# Designing a nanobody against UPF0102 protein GH816_06455

The target was UPF0102 protein GH816_06455 from Pseudomonadota.

Target sequence: MPSRQQLRGLWAQQRAKDHLVSQGLRFIAENVGYRCGELDLIMADGDGLVFVEVRWRLSSRFGGALASVTRSKRQRLIRAAQCYLAATHLGRDRMAGLVAARFDVVGVEPEGLVWVPNAFGLDHDALGVRSL

Starting nanobody, numbered sequentially along the chain: QVQLQESGGGLVQTGGSLRLSCKASGRTSGIVGMAWSRQAPGKQREFVASIDYSDGSTYYSGSVKGRFTVSRDNAKETVYLQMNDLKPEDSAVYYCAAARKRSGPGGYVTIAYWGRGTQVTVSS

In silico complex, binder last:
């Protein structure tokens, strides 16, 4: 049986998904887990792949939503996204330069929603120029 | 519709200070807050600091808390980032961003505008 906290997390994630769909994004998958981390939502925005981190308790202001995704959490999310890309056809297209990818943060509370598109990027390359 | 222009970047020695400015122009009604992010070569863009216009609340990333201060000049549509005790790892292009509340289904806040960035280089 899911805990009350787990039920609130599932509710917040559904609110985030519904919002993003209303804004034109297409749902791909949710709660995708790897040993290195879990991805809350995976969406498409046209040709782009969007990994979405959903935050419940720190969502009343946009700065709070951004600050709640710490450096260590960001690193785990990036590793989980890389695992997803390696395991799927979309990962092959991404490596060939056909699919852009980004991370969004959505903060959810009963009275409001904050959506921070492109809160941080997947594309970091110590060897080269950042792609668009 | 809204243009953001960062200024105040430059070269500074370790331990030094800089103050960045972000001026908003155009249709600035509806802006509900401002944020600073930064990106160094080969690294992902990261959140630095933000200020919420409704109550003046500020937020900082852990790497800059205690050294950086975000503030707003209410009359001038300008937000500042005071950066003290600068370190080489603070070297980056600094971007300001504006959040606005969008009317429509459900009403939500989003980052709607980004500046072009200003370079900060901290020498050892």

All structures and binding effects described here were computed from modelled interfaces, and none was measured.

## CDR3 and CDR2

Trial 1 combined A98L and Y108R, and the binder bearing them was predicted to engage the target more tightly than the starting design did. In CDR3, A98 had made no steady contact, whereas L98 grazed target F62. Y108 had rested against target H19, Q23, L113 and W115 and hydrogen-bonded to Q23, while R108 formed backbone hydrogen bonds with target E111 and L113. The pose also shifted, removing a close approach of like charges between binder R38 and target R71. Neither edit could be credited alone, and together they formed the new baseline.

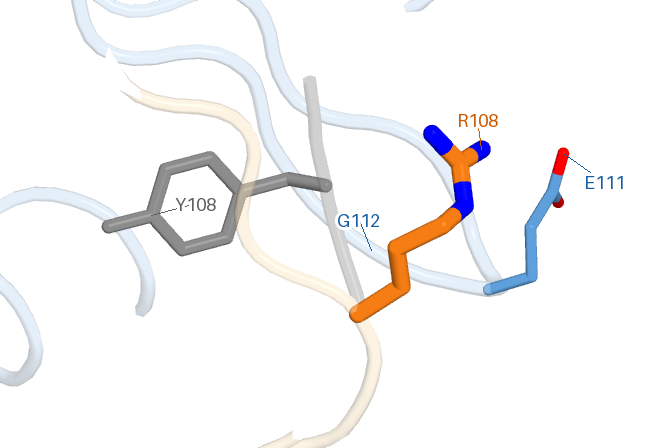
Y108R near target E111 and G112, with the old binder laid onto the new pose, the old side chain gray, the new one orange and target residues blue. In every panel, a dashed line is a polar contact in that particular model; the discussion ignores those that don't recur across predictions.

In trial 2, with S57M and V109S, the modelled grip on the target loosened. In CDR2, S57 had hydrogen-bonded to target R61, which M57 merely lay against. In CDR3, V109 had nestled against target H19 and L113, whereas S109 offered only a hydrogen bond to H19. Either exchange might have been costly, and neither was kept.

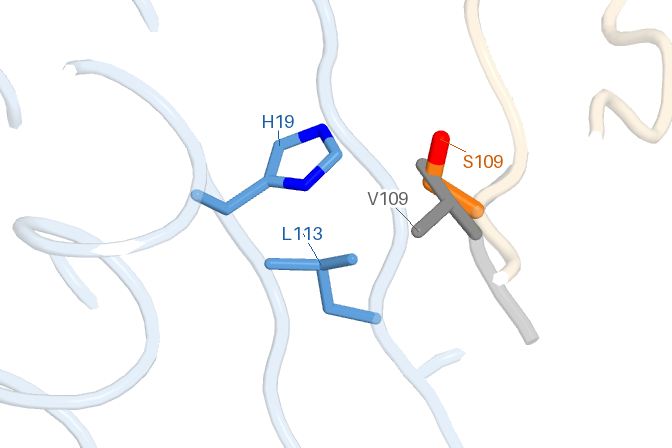
V109S beside target H19 and L113.

Trial 3 introduced D52S and G106A, and predicted affinity fell relative to the baseline. Binder D52 had formed a salt bridge with target R61, which the short, neutral serine hardly reached. A106 gained a backbone hydrogen bond to target R15, which G106 had only brushed. The lost charge pair was a plausible cause, and the edits were discarded.

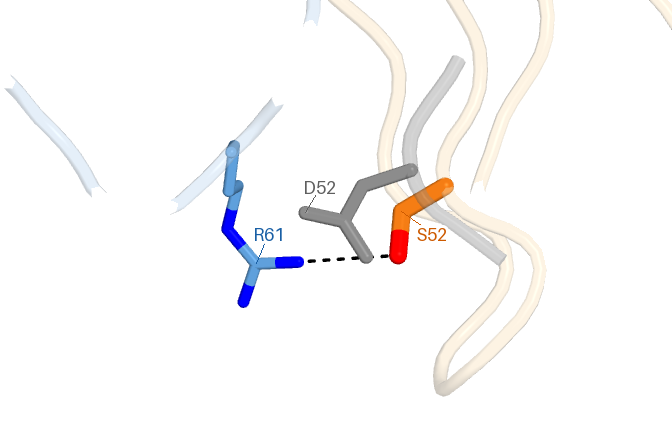
D52S beside target R61.

In trial 4, A99G improved predicted binding. The methyl group of binder A99 had lain against target F62, and glycine left only a glancing contact. Less contact does not itself explain a gain, but glycine may have given the aromatic ring room or let CDR3 relax. A99G joined the baseline.

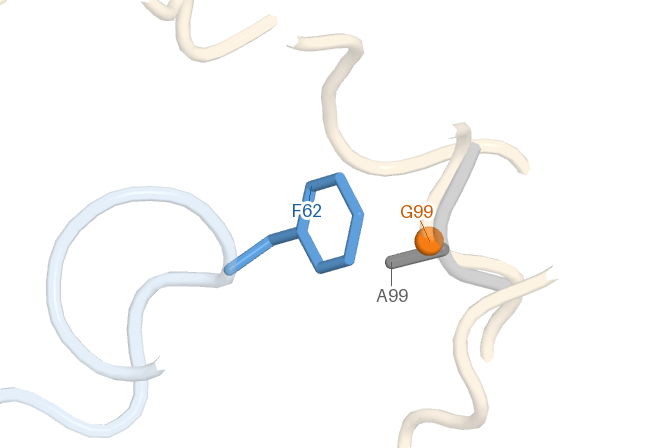
A99G beside target F62.

## CDR3 along the target strand

Trial 5 tested the reversion R108Y, after which computed binding was on par with the baseline. Binder R108 had a backbone hydrogen bond with target L113, and Y108 kept it while also bonding to the backbone of E111. Because these contacts ran through the main chain, side-chain identity may have mattered little in this setting. The baseline retained R108.

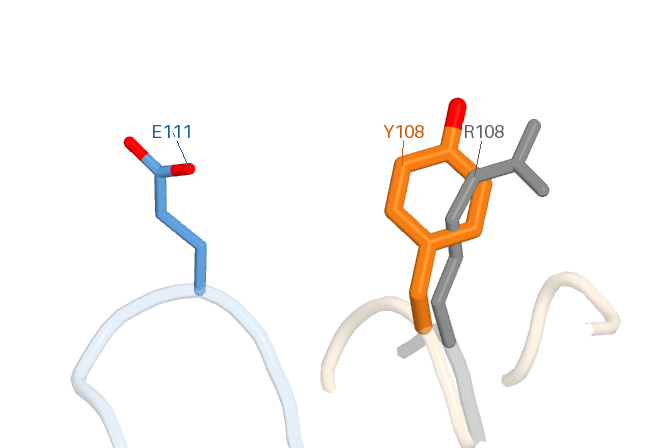
R108Y beside target E111.

Under A112W, in trial 6, the modelled interface became neither stronger nor weaker. Binder A112 had contacted target F62 and V116 and paired with the backbone of W115. Tryptophan preserved these contacts and extended to G63 and L66, as suits a large ring on a nonpolar surface. However, the salt bridge from binder D52 to target R61 and the hydrogen bond from binder R45 to target N118 disappeared, perhaps offsetting the gain. The edit was not adopted.

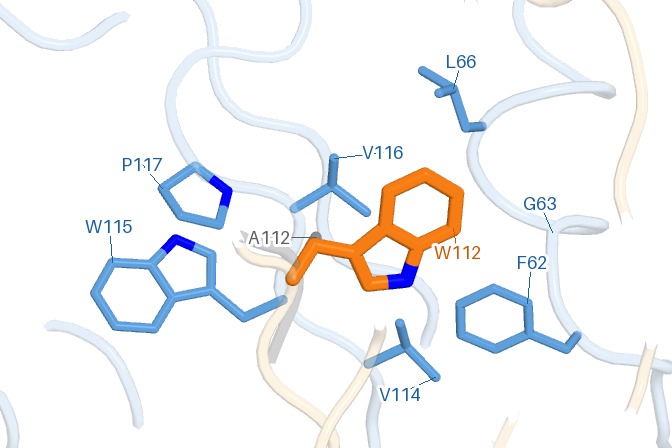
A112W among target F62, L66, W115 and V116.

The binder bearing Y59R and I111V, in trial 7, was predicted to hold the target about as tightly as the baseline did. Y59 in CDR2 had no steady contact at this stage, and R59 only skimmed target G63, G64 and A67. V111 lay against target W115 and P117 just as I111 had, suggesting that a slightly smaller branched side chain sufficed. The baseline stood.

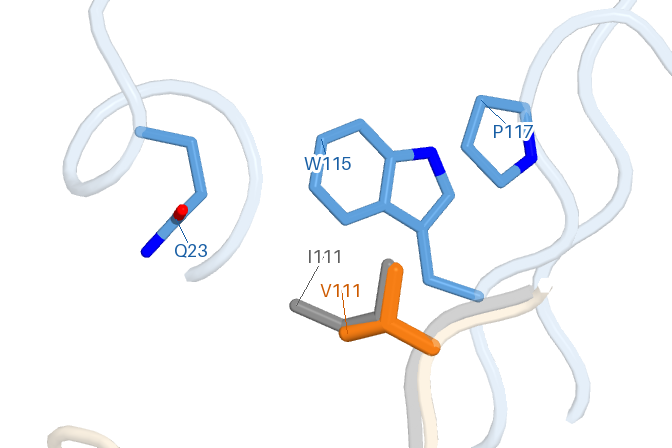
I111V near target Q23, W115 and P117.

In trial 8, D55P and I111A loosened the predicted grip sharply. Proline removed the salt bridge from binder D55 to target R61, and binder D52 and S57 lost their polar links to that arginine too. Alanine, unlike I111, scarcely reached target W115 and no longer met P117. Polar and hydrophobic contacts were thus lost together, so their shares could not be separated. Both edits were dropped.

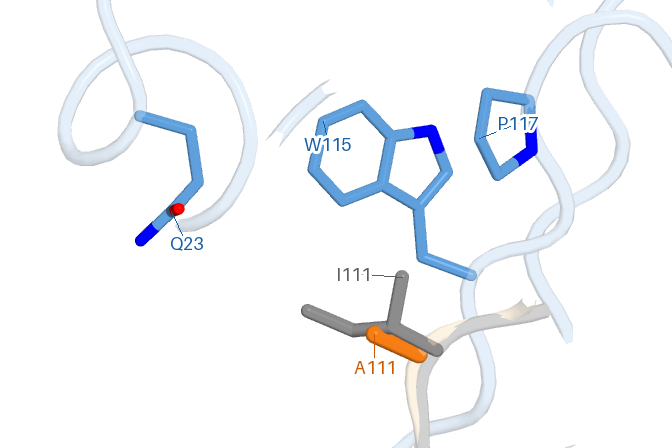
I111A near target Q23, W115 and P117.

## The target loop around R61 and F62

Following D52Y in trial 9, computed affinity decreased. Tyrosine still lay against target R61 but could not replace the salt bridge made by aspartate. With a small and a large neutral residue now both appearing in poorer variants, the negative charge seemed useful here. D52 stayed.

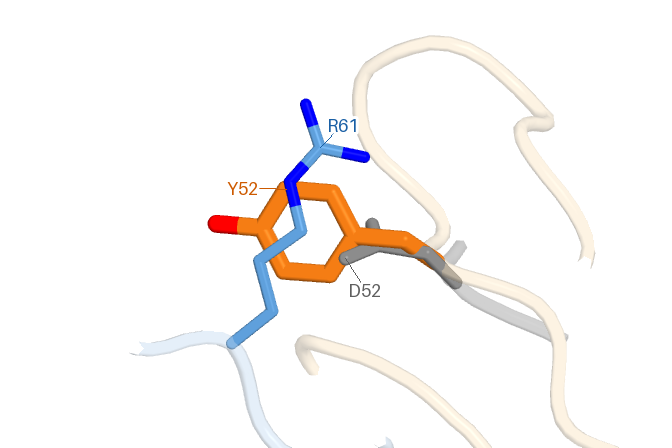
D52Y beside target R61.

In trial 10, A97M greatly weakened predicted binding. A97, at the base of CDR3, had contacted target F62, and methionine reached L66 as well. Meanwhile, binder W114 lost its contact with target L66, and binder R45 its hydrogen bond to the backbone of target N118. The longer side chain probably crowded out its neighbours, and it was rejected.

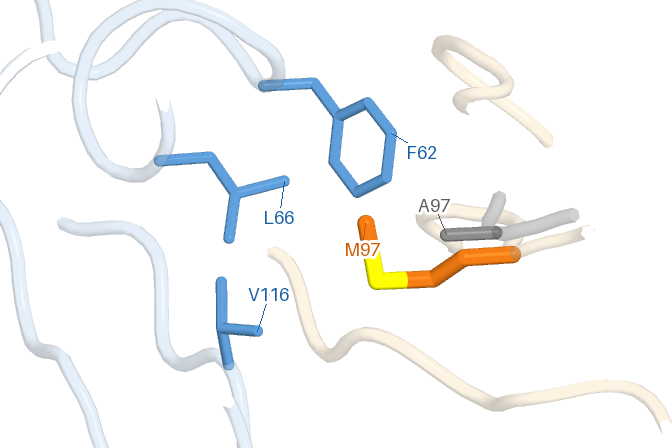
A97M among target F62, L66 and V116.

Trial 11 paired G33P with S57L, and modelled binding was far worse than that of the baseline. G33 in CDR1 had brushed target F62, while P33 made no steady contact and may have constrained the backbone. L57, like methionine earlier, replaced the hydrogen bond to target R61 with simple packing. The W114 and R45 contacts lost in trial 10 vanished again. Neither edit was retained.

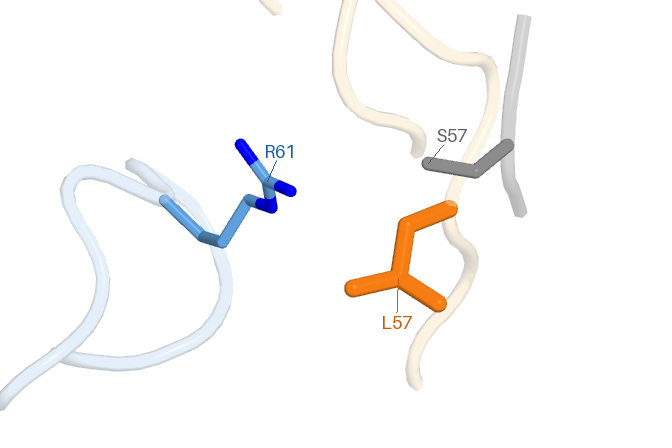
S57L beside target R61.

Under S57P and G99A, in trial 12, the predicted interface became weaker. Proline lacked the hydroxyl of S57 and hardly met target R61, and binder D52 lost its salt bridge to that residue. A99 restored closer contact with target F62, but it also undid the favorable edit of trial 4, so proline need not have been solely responsible. The baseline was unchanged.

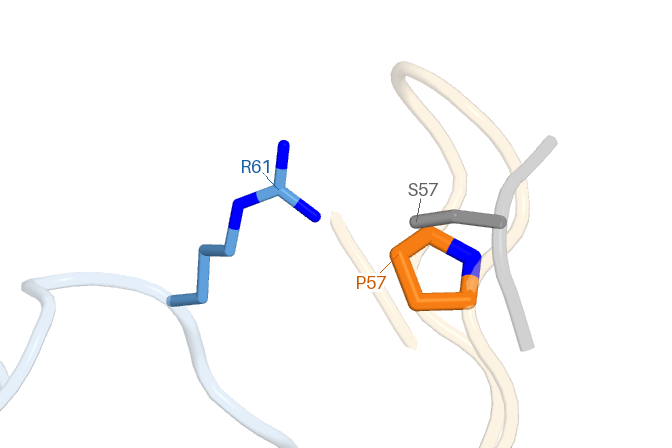
S57P beside target R61.

The binder bearing S50Q and S57T, in trial 13, was predicted to engage the target far less tightly than the baseline did. In CDR2, S50 had lightly contacted target G63, and S57 had hydrogen-bonded to target R61. The variant could not be placed reliably on the target, so its contacts offered no explanation. It was set aside.

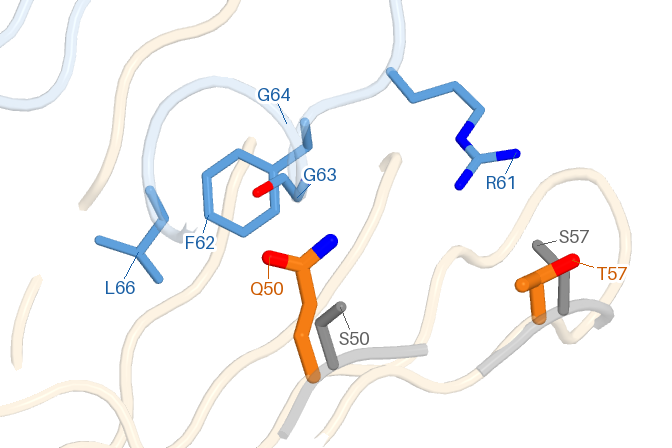
S50Q and S57T near target R61, F62, G63, G64 and L66.

In trial 14, with M34F and S50Q, the computed grip loosened greatly. F34 in CDR1 only grazed target F62, as M34 had. Q50 pressed more closely on target G63 than serine had and hydrogen-bonded to its backbone, so these contacts did not account for the decline. Its presence in this variant and the previous one hinted that glutamine was too large, although it was never tested alone. Both edits were discarded.

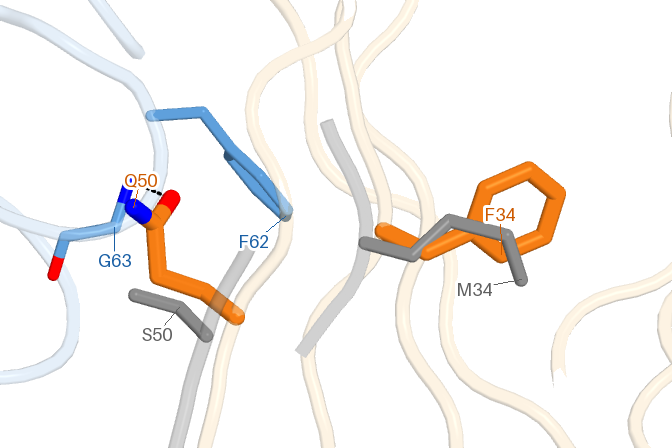
S50Q and M34F near target F62 and G63.

Following G33I and L98Y in trial 15, predicted affinity fell steeply. Binder G33 and L98 had each lain at the edge of target F62, and both replacements added bulk. Crowding was possible, but no dependable pose emerged to test that idea. The baseline kept G33 and L98.

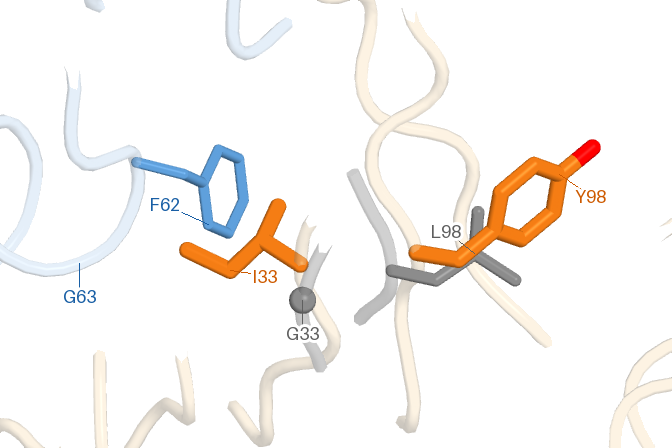
G33I and L98Y near target F62 and G63.

## Where the target loop meets the strand

In trial 16, V32T and T110S weakened predicted binding. T32 in CDR1 skimmed target F62 much as V32 had. S110 in CDR3 preserved the backbone pairing of T110 with target L113 and W115 and its contact with V114. The hydrogen bond to target R61 passed from binder S57 to S54. These small differences left the result unexplained, though each edit removed some nonpolar surface. Neither was carried forward.

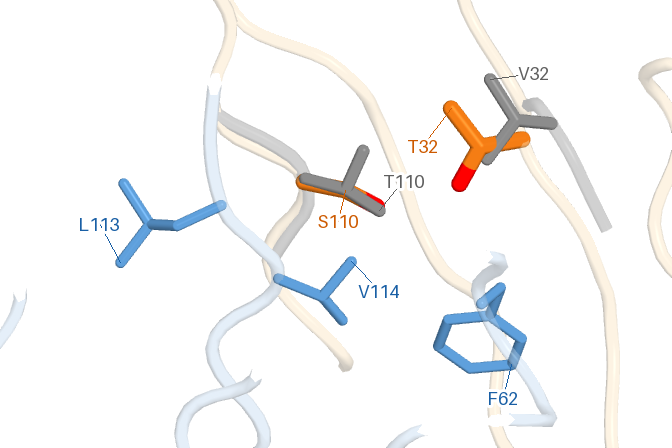
T110S and V32T near target F62, L113 and V114.

Trial 17 combined R108Y and A112W, and modelled binding was better than that of the baseline. Y108 again added backbone pairing with target E111, and W112 again spread beyond the reach of alanine to cover target F62, G63, L66 and V116. Binder D52 and D55 gave up their salt bridges to target R61, while binder S50 and D52 hydrogen-bonded to the backbone of F62 and binder V32 closed against it. Each edit had made little difference alone, so the gain appeared to depend on the combination, perhaps through a better joint fit to strand and loop. Both were kept.

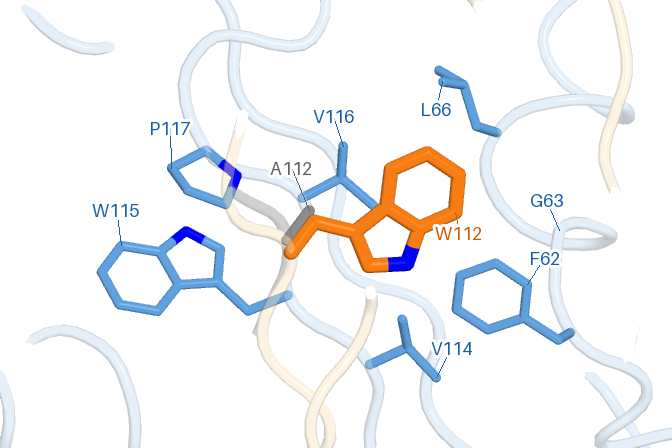
A112W among target F62, L66, W115 and V116.

## The resulting design

The design from trial 17 was the best overall, with a confidently modelled interface and far better predicted binding than the start. It carried A98L, A99G and A112W, with position 108 restored to tyrosine.

Final sequence: QVQLQESGGGLVQTGGSLRLSCKASGRTSGIVGMAWSRQAPGKQREFVASIDYSDGSTYYSGSVKGRFTVSRDNAKETVYLQMNDLKPEDSAVYYCALGRKRSGPGGYVTIWYWGRGTQVTVSS

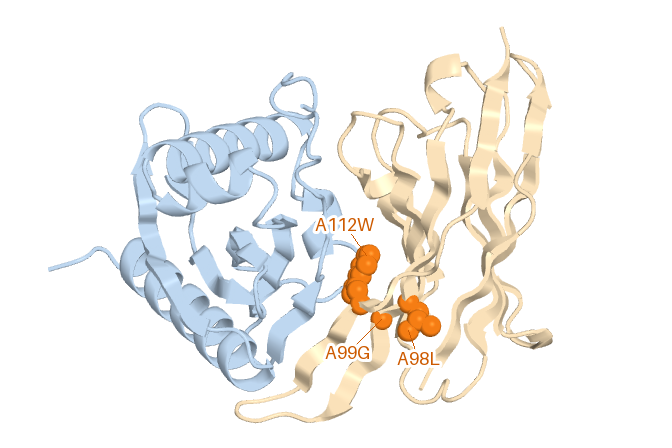
The whole final complex, with the target pale blue, the binder pale orange and side chains that differ from the start shown as orange spheres.

## What the target wants from a binder

The predictions favored a CDR3 that paired with the target backbone at E111, L113 and W115, through binder positions 108, 110 and 112. Along this stretch they favored branched side chains: V109 against target H19 and L113, T110 against V114, and isoleucine or valine at 111 against W115.

They also favored nonpolar cover for target F62, L66 and V116, with binder W112 at its centre, provided that Y108 accompanied it. Framework F47 and W114 added cover at target L66. Around F62, small residues fared best: glycine at 99, alanine at 97 and, on evidence from paired edits only, G33 and S50.

In CDR2, the predictions favored keeping the polar D52, D55 and S57. These engaged target R61 in earlier baselines, although the final design did without the salt bridges and D52 bonded to the backbone of F62 instead.

The changes to avoid were neutral replacements for D52, extra bulk at 97 or 99 and, less certainly, larger residues at 33 and 50, prolines in CDR1 or CDR2, and trimming the hydrophobic side chains at 109 and 111 to serine or alanine.